The target is ribosome-binding factor A from Bdellovibrionota.

Target sequence: MAKKSFKKEKYTERLVLEINSFLRTGASDPRLSFLSVTKVEMSVDYSYADIYWDTFDISRRGDCKKAIEAAAPKIRSQLAKVLQVRQVPELRFVYDSQFVEEQKISDLLNSEKELGKSFSDDDSNEDEE

Starting nanobody, numbered sequentially along the chain: EVQLVESGGGQVETGGSLRLSCQASGSVSSIFVMAWFRQRPGKEREFVATIFRKRPVTTYGSSVKGRFTISRDNAKSTVYLQMNSLKPEDTAVYYCYAQGLLSRSWGQGTQVTVSS

Computed backbone of the complex, before any changes:
Amino acid sequence: MAKKSFKKEKYTERLVLEINSFLRTGASDPRLSFLSVTKVEMSVDYSYADIYWDTFDISRRGDCKKAIEAAAPKIRSQLAKVLQVRQVPELRFVYDSQFVEEQKISDLLNSEKELGKSFSDDDSNEDEE
Amino acid sequence: EVQLVESGGGQVETGGSLRLSCQASGSVSSIFVMAWFRQRPGKEREFVATIFRKRPVTTYGSSVKGRFTISRDNAKSTVYLQMNSLKPEDTAVYYCYAQGLLSRSWGQGTQVTVSS
């Protein structure tokens, strides 16, 4: 039980990277340029996958939903290659509002800039994980 | 982590032109798309243009199509926005945006003001 959960976590992180890489390099639909996958959740038996996605242009949310649904066959093919299993999961696409939340934070920082506060506070250090 | 610095904003008369620049630094190899957004007075932030780092694919918002051109210099990790035929409604804070496979970054913004 626990080892399957650990493998699932590594698997889903890899799937996010693989699907996003495919969307950027293998897809020709221009609507896909506005979206990315934020998370993948797999069922225990790999029967289905919840593909969470968002867009940096919220006004295109409907077009992005259509675009990722149209890309589903190629996403399934990509998942099959990565999972190396015979059972291809059923895909369910779930909108993730993470980008909208990040936009609200950015707008707050702009308000603090108008009050004279510094908002460039990223700590960049060279490090390895 | 990616840092973005915009430049090139300013004041210009209707019909004029400006060129914005956005230089990326830090973990720039992870970036696959860069974009420009703007926030006009009293409006929500809106999409202006995108460009992919590795492919010559660009897209534009409908209000700027035909007037604005996005381009890149990958050697300098810099994206440009050439803005021609400027109108008073183009007055806004323009923001640079970069997205990698697992990360997103915003610039501080640069003001563009188009006078009548």

The structures and effects described here are computed by a structural model and have not been verified by experiment.

Tyr97→Arg, in the binder's CDR3, is predicted to be severely damaging compared with the starting design, which serves as the first reference. Tyr97 packs against the target's Phe56 and Phe99, whereas the arginine variant has no reliable binding pose. A flexible, charged side chain is probably a poor substitute for a ring between these hydrophobic partners.

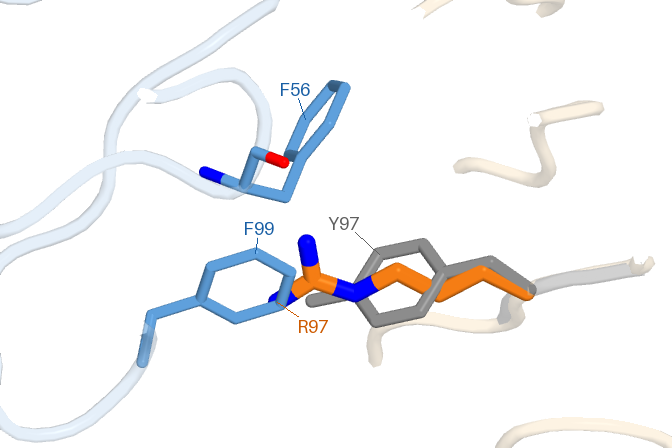
Tyr97→Arg laid onto the reference pose near target Phe56 and Phe99, with the old side chain gray, the new one orange and target residues blue. Each close-up shows one of several predicted models, with close polar atoms joined by dashes; the discussion ignores those that don't recur across predictions.

Thr50→Arg and Phe52→Glu, made together in CDR2, are computed to be very unfavorable. In the reference, Thr50 touches target Phe56 and Phe52 rests on target Ser33; the variant cannot be placed with confidence. Burying new charges could be costly at either position, but their effects cannot be separated.

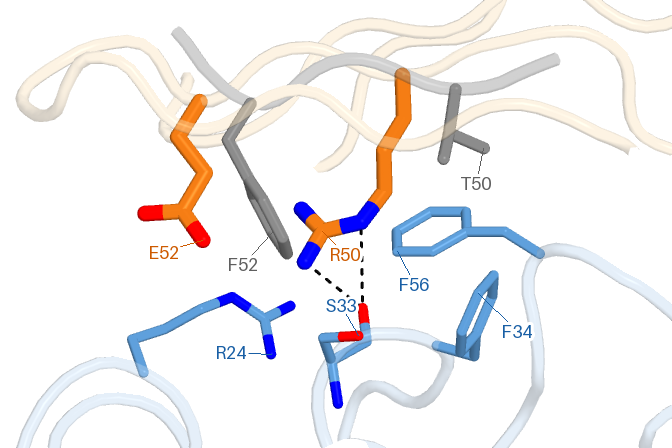
Thr50→Arg and Phe52→Glu with target Arg24, Ser33, Phe34 and Phe56.

With Phe32→Ile in CDR1, predicted affinity decreases sharply. The phenylalanine lies against target Arg24, and with isoleucine the model finds no dependable pose. Both side chains are hydrophobic, so the loss may reflect the shape and reach of the flat ring.

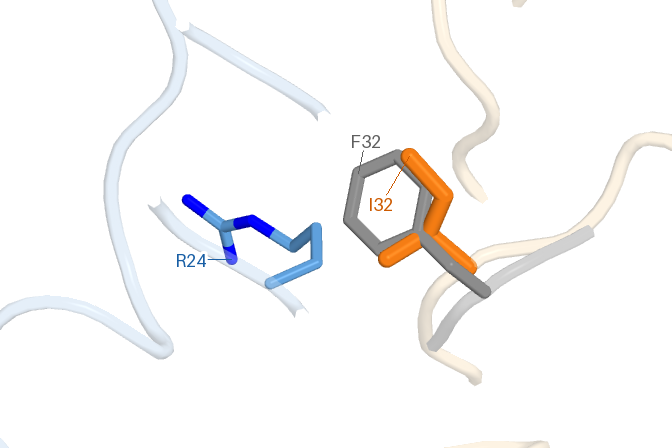
Phe32→Ile laid onto the reference pose beside target Arg24.

Arg104→Gln, in CDR3, is far inferior by the score. The arginine forms a salt bridge with target Asp54 and packs on target Phe99. Glutamine is shorter and neutral, so it cannot supply that charge pairing, which may be why no convincing complex emerges.

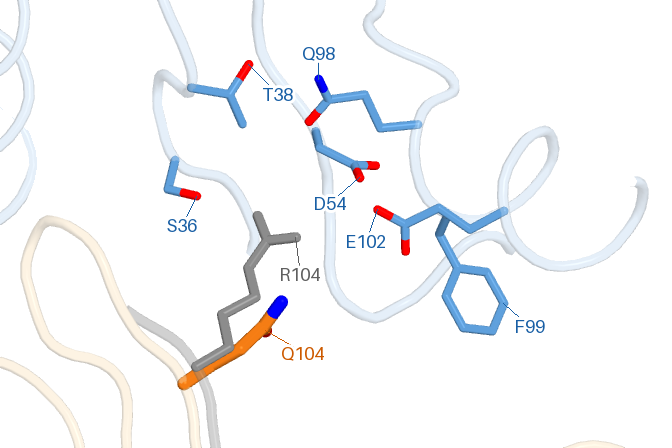
Arg104→Gln among target residues including Asp54, Phe99 and Glu102.

Phe32→Val is predicted to be highly damaging. Once the ring that meets target Arg24 is gone, the pose again becomes uncertain. Valine, like isoleucine, branches close to the backbone and offers no broad face for packing, which suggests that hydrophobicity alone is insufficient here.

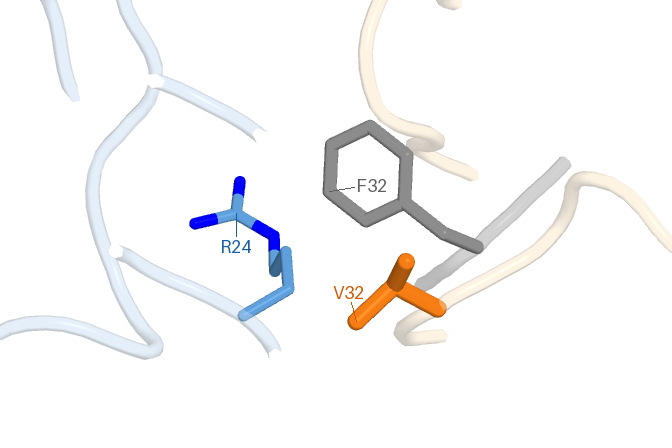
Phe32→Val beside target Arg24.

For Arg104→Lys, predicted affinity decreases steeply. Lysine keeps the positive charge that pairs with target Asp54, yet the variant has no trustworthy pose. The position probably depends on arginine's flat guanidinium group, which can donate hydrogen bonds in several directions and lie against a ring such as target Phe99.

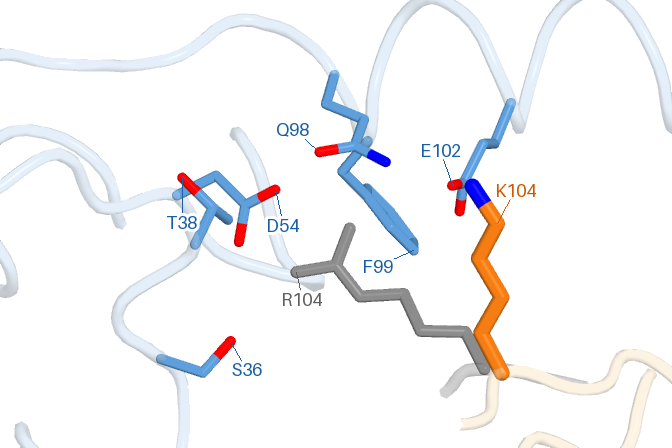
Arg104→Lys laid onto the reference pose near target Asp54, Phe99 and Glu102.

Phe52→Trp, in CDR2, is computed to be favorable. Where phenylalanine touched only target Ser33, tryptophan packs against the target's Asn20, Arg24, Ser36 and Phe56. The larger ring system plausibly fills the space between the target's helix and strand more completely.

The whole pose also shifts. The binder's Phe37 gains contact with target Phe99, its Thr59 with target Ser33, and its Leu101 with target Glu13. Meanwhile, binder Phe32 leaves target Arg24, binder Tyr97 leaves target Phe56, and binder Leu101 leaves target Asn20. The predicted gain may therefore belong partly to the new seating. This variant becomes the reference.

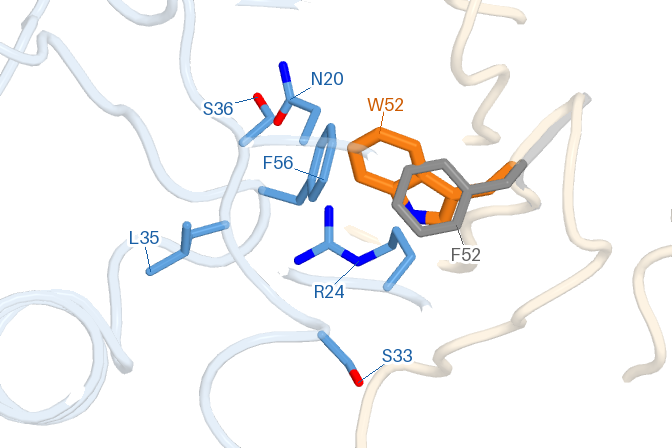
Phe52→Trp with the earlier binder laid onto the new pose, near target Asn20, Arg24, Ser33, Ser36 and Phe56.

Ser27→Gln, in CDR1, is predicted to be tolerated, with essentially no change. Neither side chain makes a lasting contact with the target, so the longer polar group has no evident partner. The reference keeps serine.

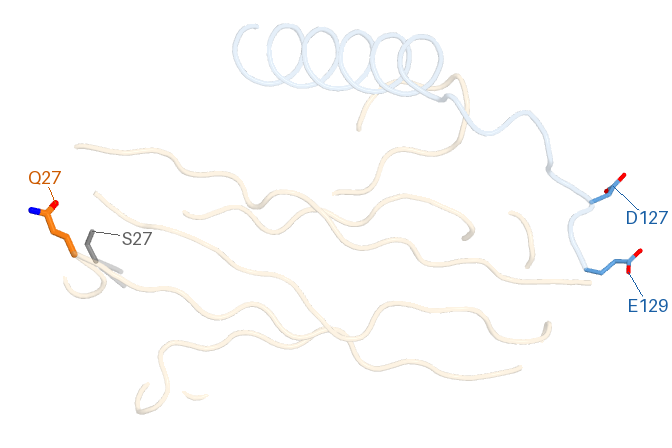
Ser27→Gln with target Asp127 and Glu129.

Ser27→Tyr leaves predicted affinity about where it was. Even this large ring finds no stable contact, suggesting that the position lies outside the working interface. The mutation is not carried forward.

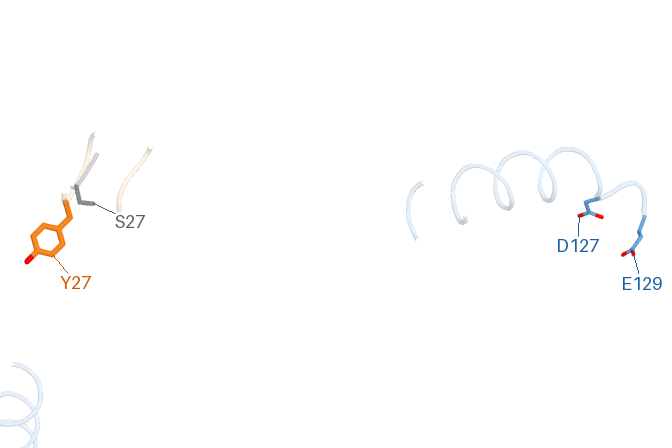
Ser27→Tyr with target Asp127 and Glu129.

Leu101→Arg, in CDR3, is computed to be strongly unfavorable. Leucine packs against Glu13 and Val16 on a target helix, and the arginine variant lacks a well-defined pose. Although a nearby glutamate might seem to invite a positive charge, this position appears to need compact, nonpolar packing.

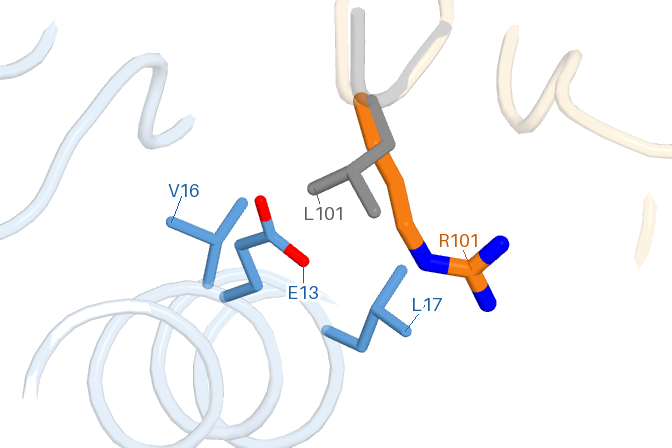
Leu101→Arg laid onto the reference pose near target Glu13, Val16 and Leu17.

Arg55→Ser, in CDR2, is superior by the score. The arginine packs on target Thr25, while serine only grazes target Arg24, so added contact does not explain the result. One possibility is that removing a bulky positive side chain near Arg24 relieves crowding or repulsion. Ser55 joins Trp52 in the reference.

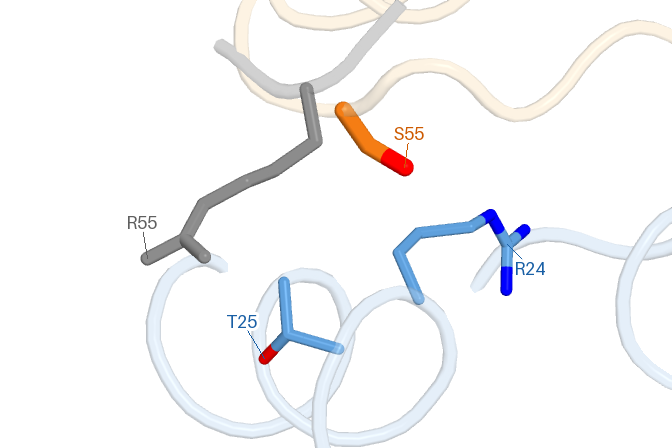
Arg55→Ser beside target Arg24 and Thr25.

Combining Phe32→Val with Arg104→Asn is predicted to be very damaging. In the current reference, Phe32 packs on target Val16 and Leu17, while Arg104 lies against target Thr38 and Glu102 and forms salt bridges with target Asp96 and Glu102. The double variant yields no credible pose. Both positions were sensitive on their own in the starting design, so either mutation, or both, could be responsible.

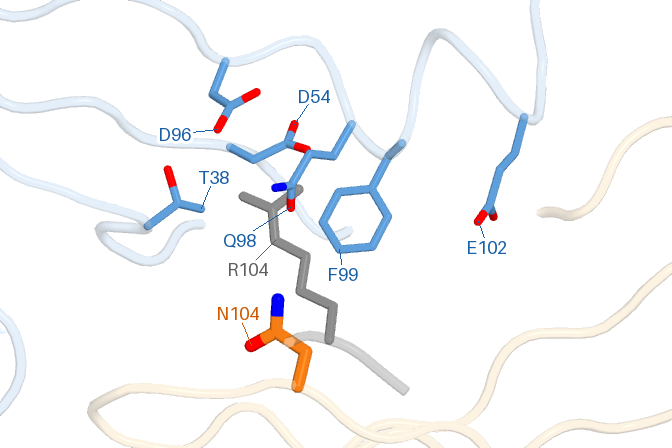
Arg104→Asn, from the double variant, near target Thr38, Asp96, Phe99 and Glu102.

With Thr59→Phe in CDR2, predicted affinity decreases greatly. The small threonine sits against target Ser33 and Phe34, and the model cannot settle on a pose once it is replaced. A ring might look like a natural partner for Phe34, but there is probably too little room for one.

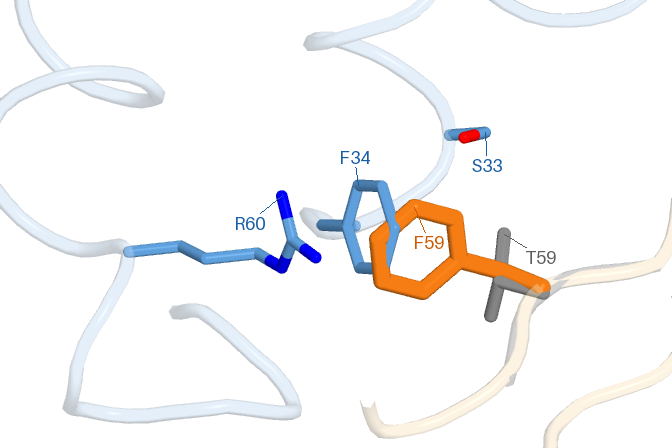
Thr59→Phe laid onto the reference pose near target Ser33, Phe34 and Arg60.

Tyr97→Phe and Leu102→Lys, both in CDR3, are together predicted to be highly advantageous. Binder position 97 loses its hydroxyl but keeps a ring against target Phe99. Binder Leu102 has no persistent contact in the reference, whereas Lys102 forms salt bridges with Glu9 and Glu13, which lie a turn apart on the target's helix.

Elsewhere, binder Thr59 gains a hydrogen bond to the backbone of target Ser33, and binder Trp106 now packs on and hydrogen-bonds to target Glu102. Binder Gln99 loses its hydrogen bond to target Ser36, and binder Arg104 gives up target Thr38 and Asp96. The new salt bridges are an appealing explanation, but neither mutation is tested alone, so the credit belongs to the pair. Both enter the reference.

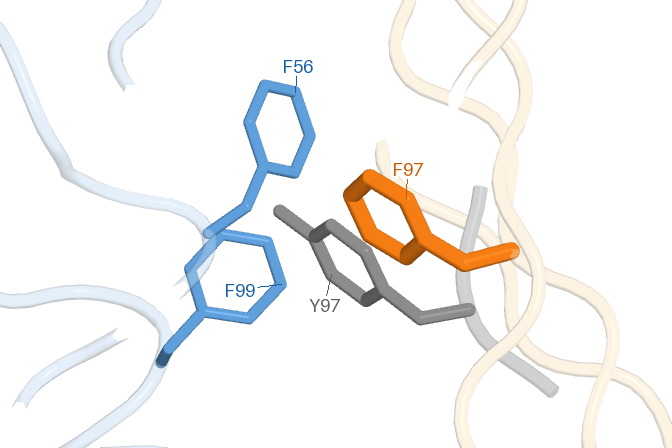
Tyr97→Phe, from the double variant, with target Phe56 and Phe99.

Phe32→Tyr, in CDR1, is computed to be about neutral. Tyrosine preserves the packing on target Val16 and Leu17 and adds a hydrogen bond to the backbone of target Val37. That bond may only repay the cost of taking the hydroxyl out of water. Set beside the isoleucine and valine variants, the result points to the aromatic ring as the important feature. The reference retains phenylalanine.

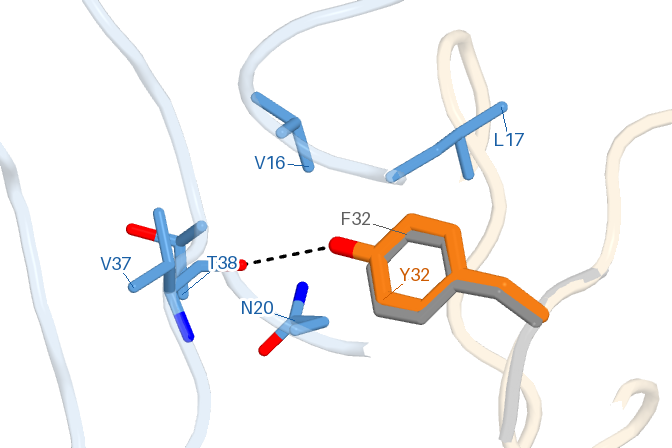
Phe32→Tyr near target Val16, Leu17, Asn20 and Val37.

Arg53→Met, in CDR2, is neither superior nor inferior by the score. Neither residue engages the target consistently, so the charge seems to matter little here. Binder Arg104 loses its packing on target Phe99 in this variant, with no apparent cost. The reference is unchanged.

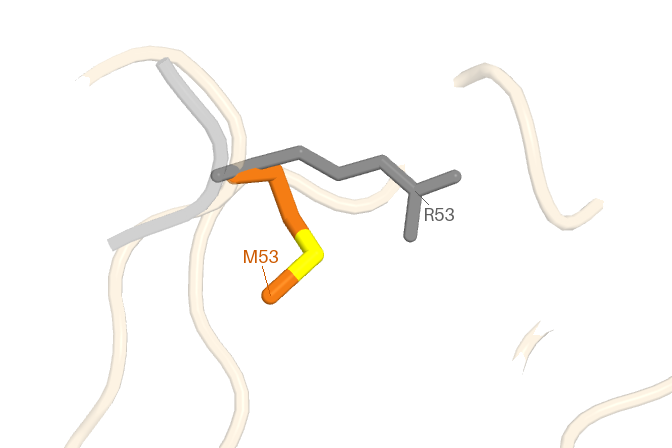
Arg53→Met, with no target residue close enough to be drawn.

Together, Phe32→Tyr and Arg53→Met are predicted to be tolerated, without a clear gain. Tyr32 again packs on target Val16 and Leu17 and bonds to the backbone of target Val37, while Met53 stays clear of the target. The pair behaves much as each mutation does alone, and it is not adopted.

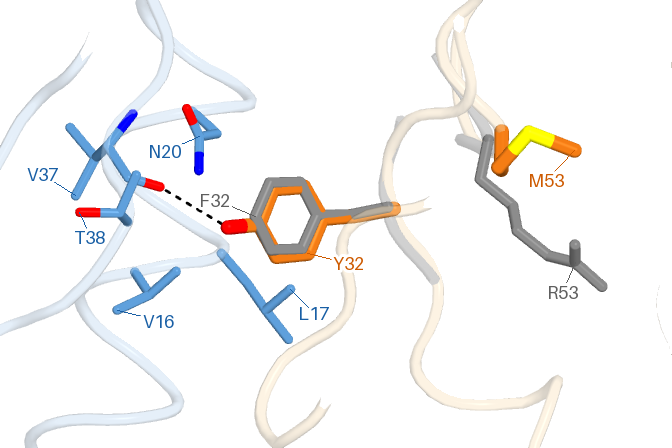
Phe32→Tyr and Arg53→Met with target Val16, Leu17, Asn20 and Val37.

Thr59→Phe, now made in the reference carrying Phe97 and Lys102, is computed to be markedly unfavorable. Threonine packs on target Ser33 and Phe34 and hydrogen-bonds to the Ser33 backbone; phenylalanine keeps only the packing on Ser33. The pose shifts, bringing binder Phe97 onto target Phe56 but separating binder Trp52 from Phe56 and binder Phe47 from target Asp57. Because this mutation also fared badly before the hydrogen bond appeared, excess bulk is the likelier common cause.

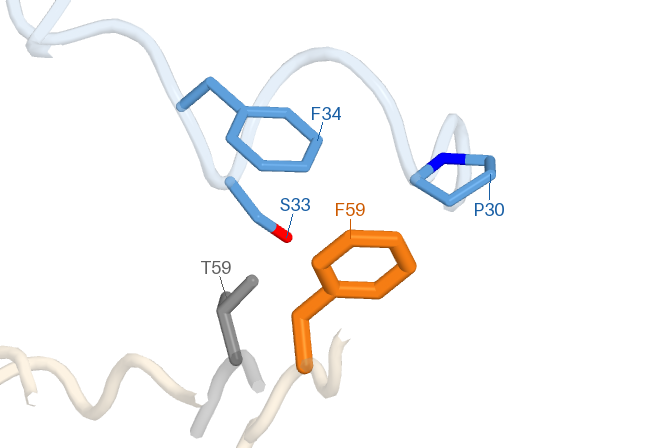
Thr59→Phe near target Pro30, Ser33 and Phe34.

The best design overall carries Phe52→Trp, Arg55→Ser, Tyr97→Phe and Leu102→Lys. It is far superior to the starting nanobody by the score, and its interface is predicted with confidence.

Final sequence: EVQLVESGGGQVETGGSLRLSCQASGSVSSIFVMAWFRQRPGKEREFVATIWRKSPVTTYGSSVKGRFTISRDNAKSTVYLQMNSLKPEDTAVYYCFAQGLKSRSWGQGTQVTVSS

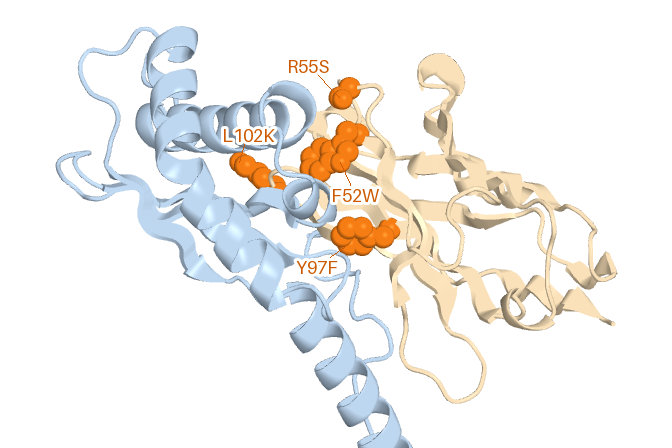
The whole final complex, with the target pale blue, the binder pale orange and the side chains that differ from the start as orange spheres.

The predictions favor a binder that covers the target's exposed phenylalanines with aromatic and other uncharged side chains. Target Phe56 is surrounded by the binder's Val33, Ala35, Phe37, Phe47, Thr50 and Trp52, while target Phe99 meets its Phe37, Phe97, Arg104 and Trp106. Tryptophan is preferred to phenylalanine at binder position 52, where it also reaches target Asn20, Arg24 and Ser36. Against target Val16 and Leu17, the model favors an aromatic ring at binder position 32 and leucine at 101. Beside target Ser33 and Phe34, it favors the small, polar threonine at binder position 59.

Positive charge is favored at particular sites. Binder position 104 calls for arginine, which ends up paired with target Glu102. Lysine at binder position 102 reaches target Glu9 and Glu13, although its predicted benefit is seen only together with Phe97. At binder position 55, near target Arg24, serine is preferred to arginine.

The changes the predictions discourage in the binder are arginine at 97 or 101, the pairing of Arg50 with Glu52, small branched side chains at 32, a bulky ring at 59, and replacement of Arg104, even by lysine. Positions 27 and 53 accept the substitutions tried but offer no predicted gain.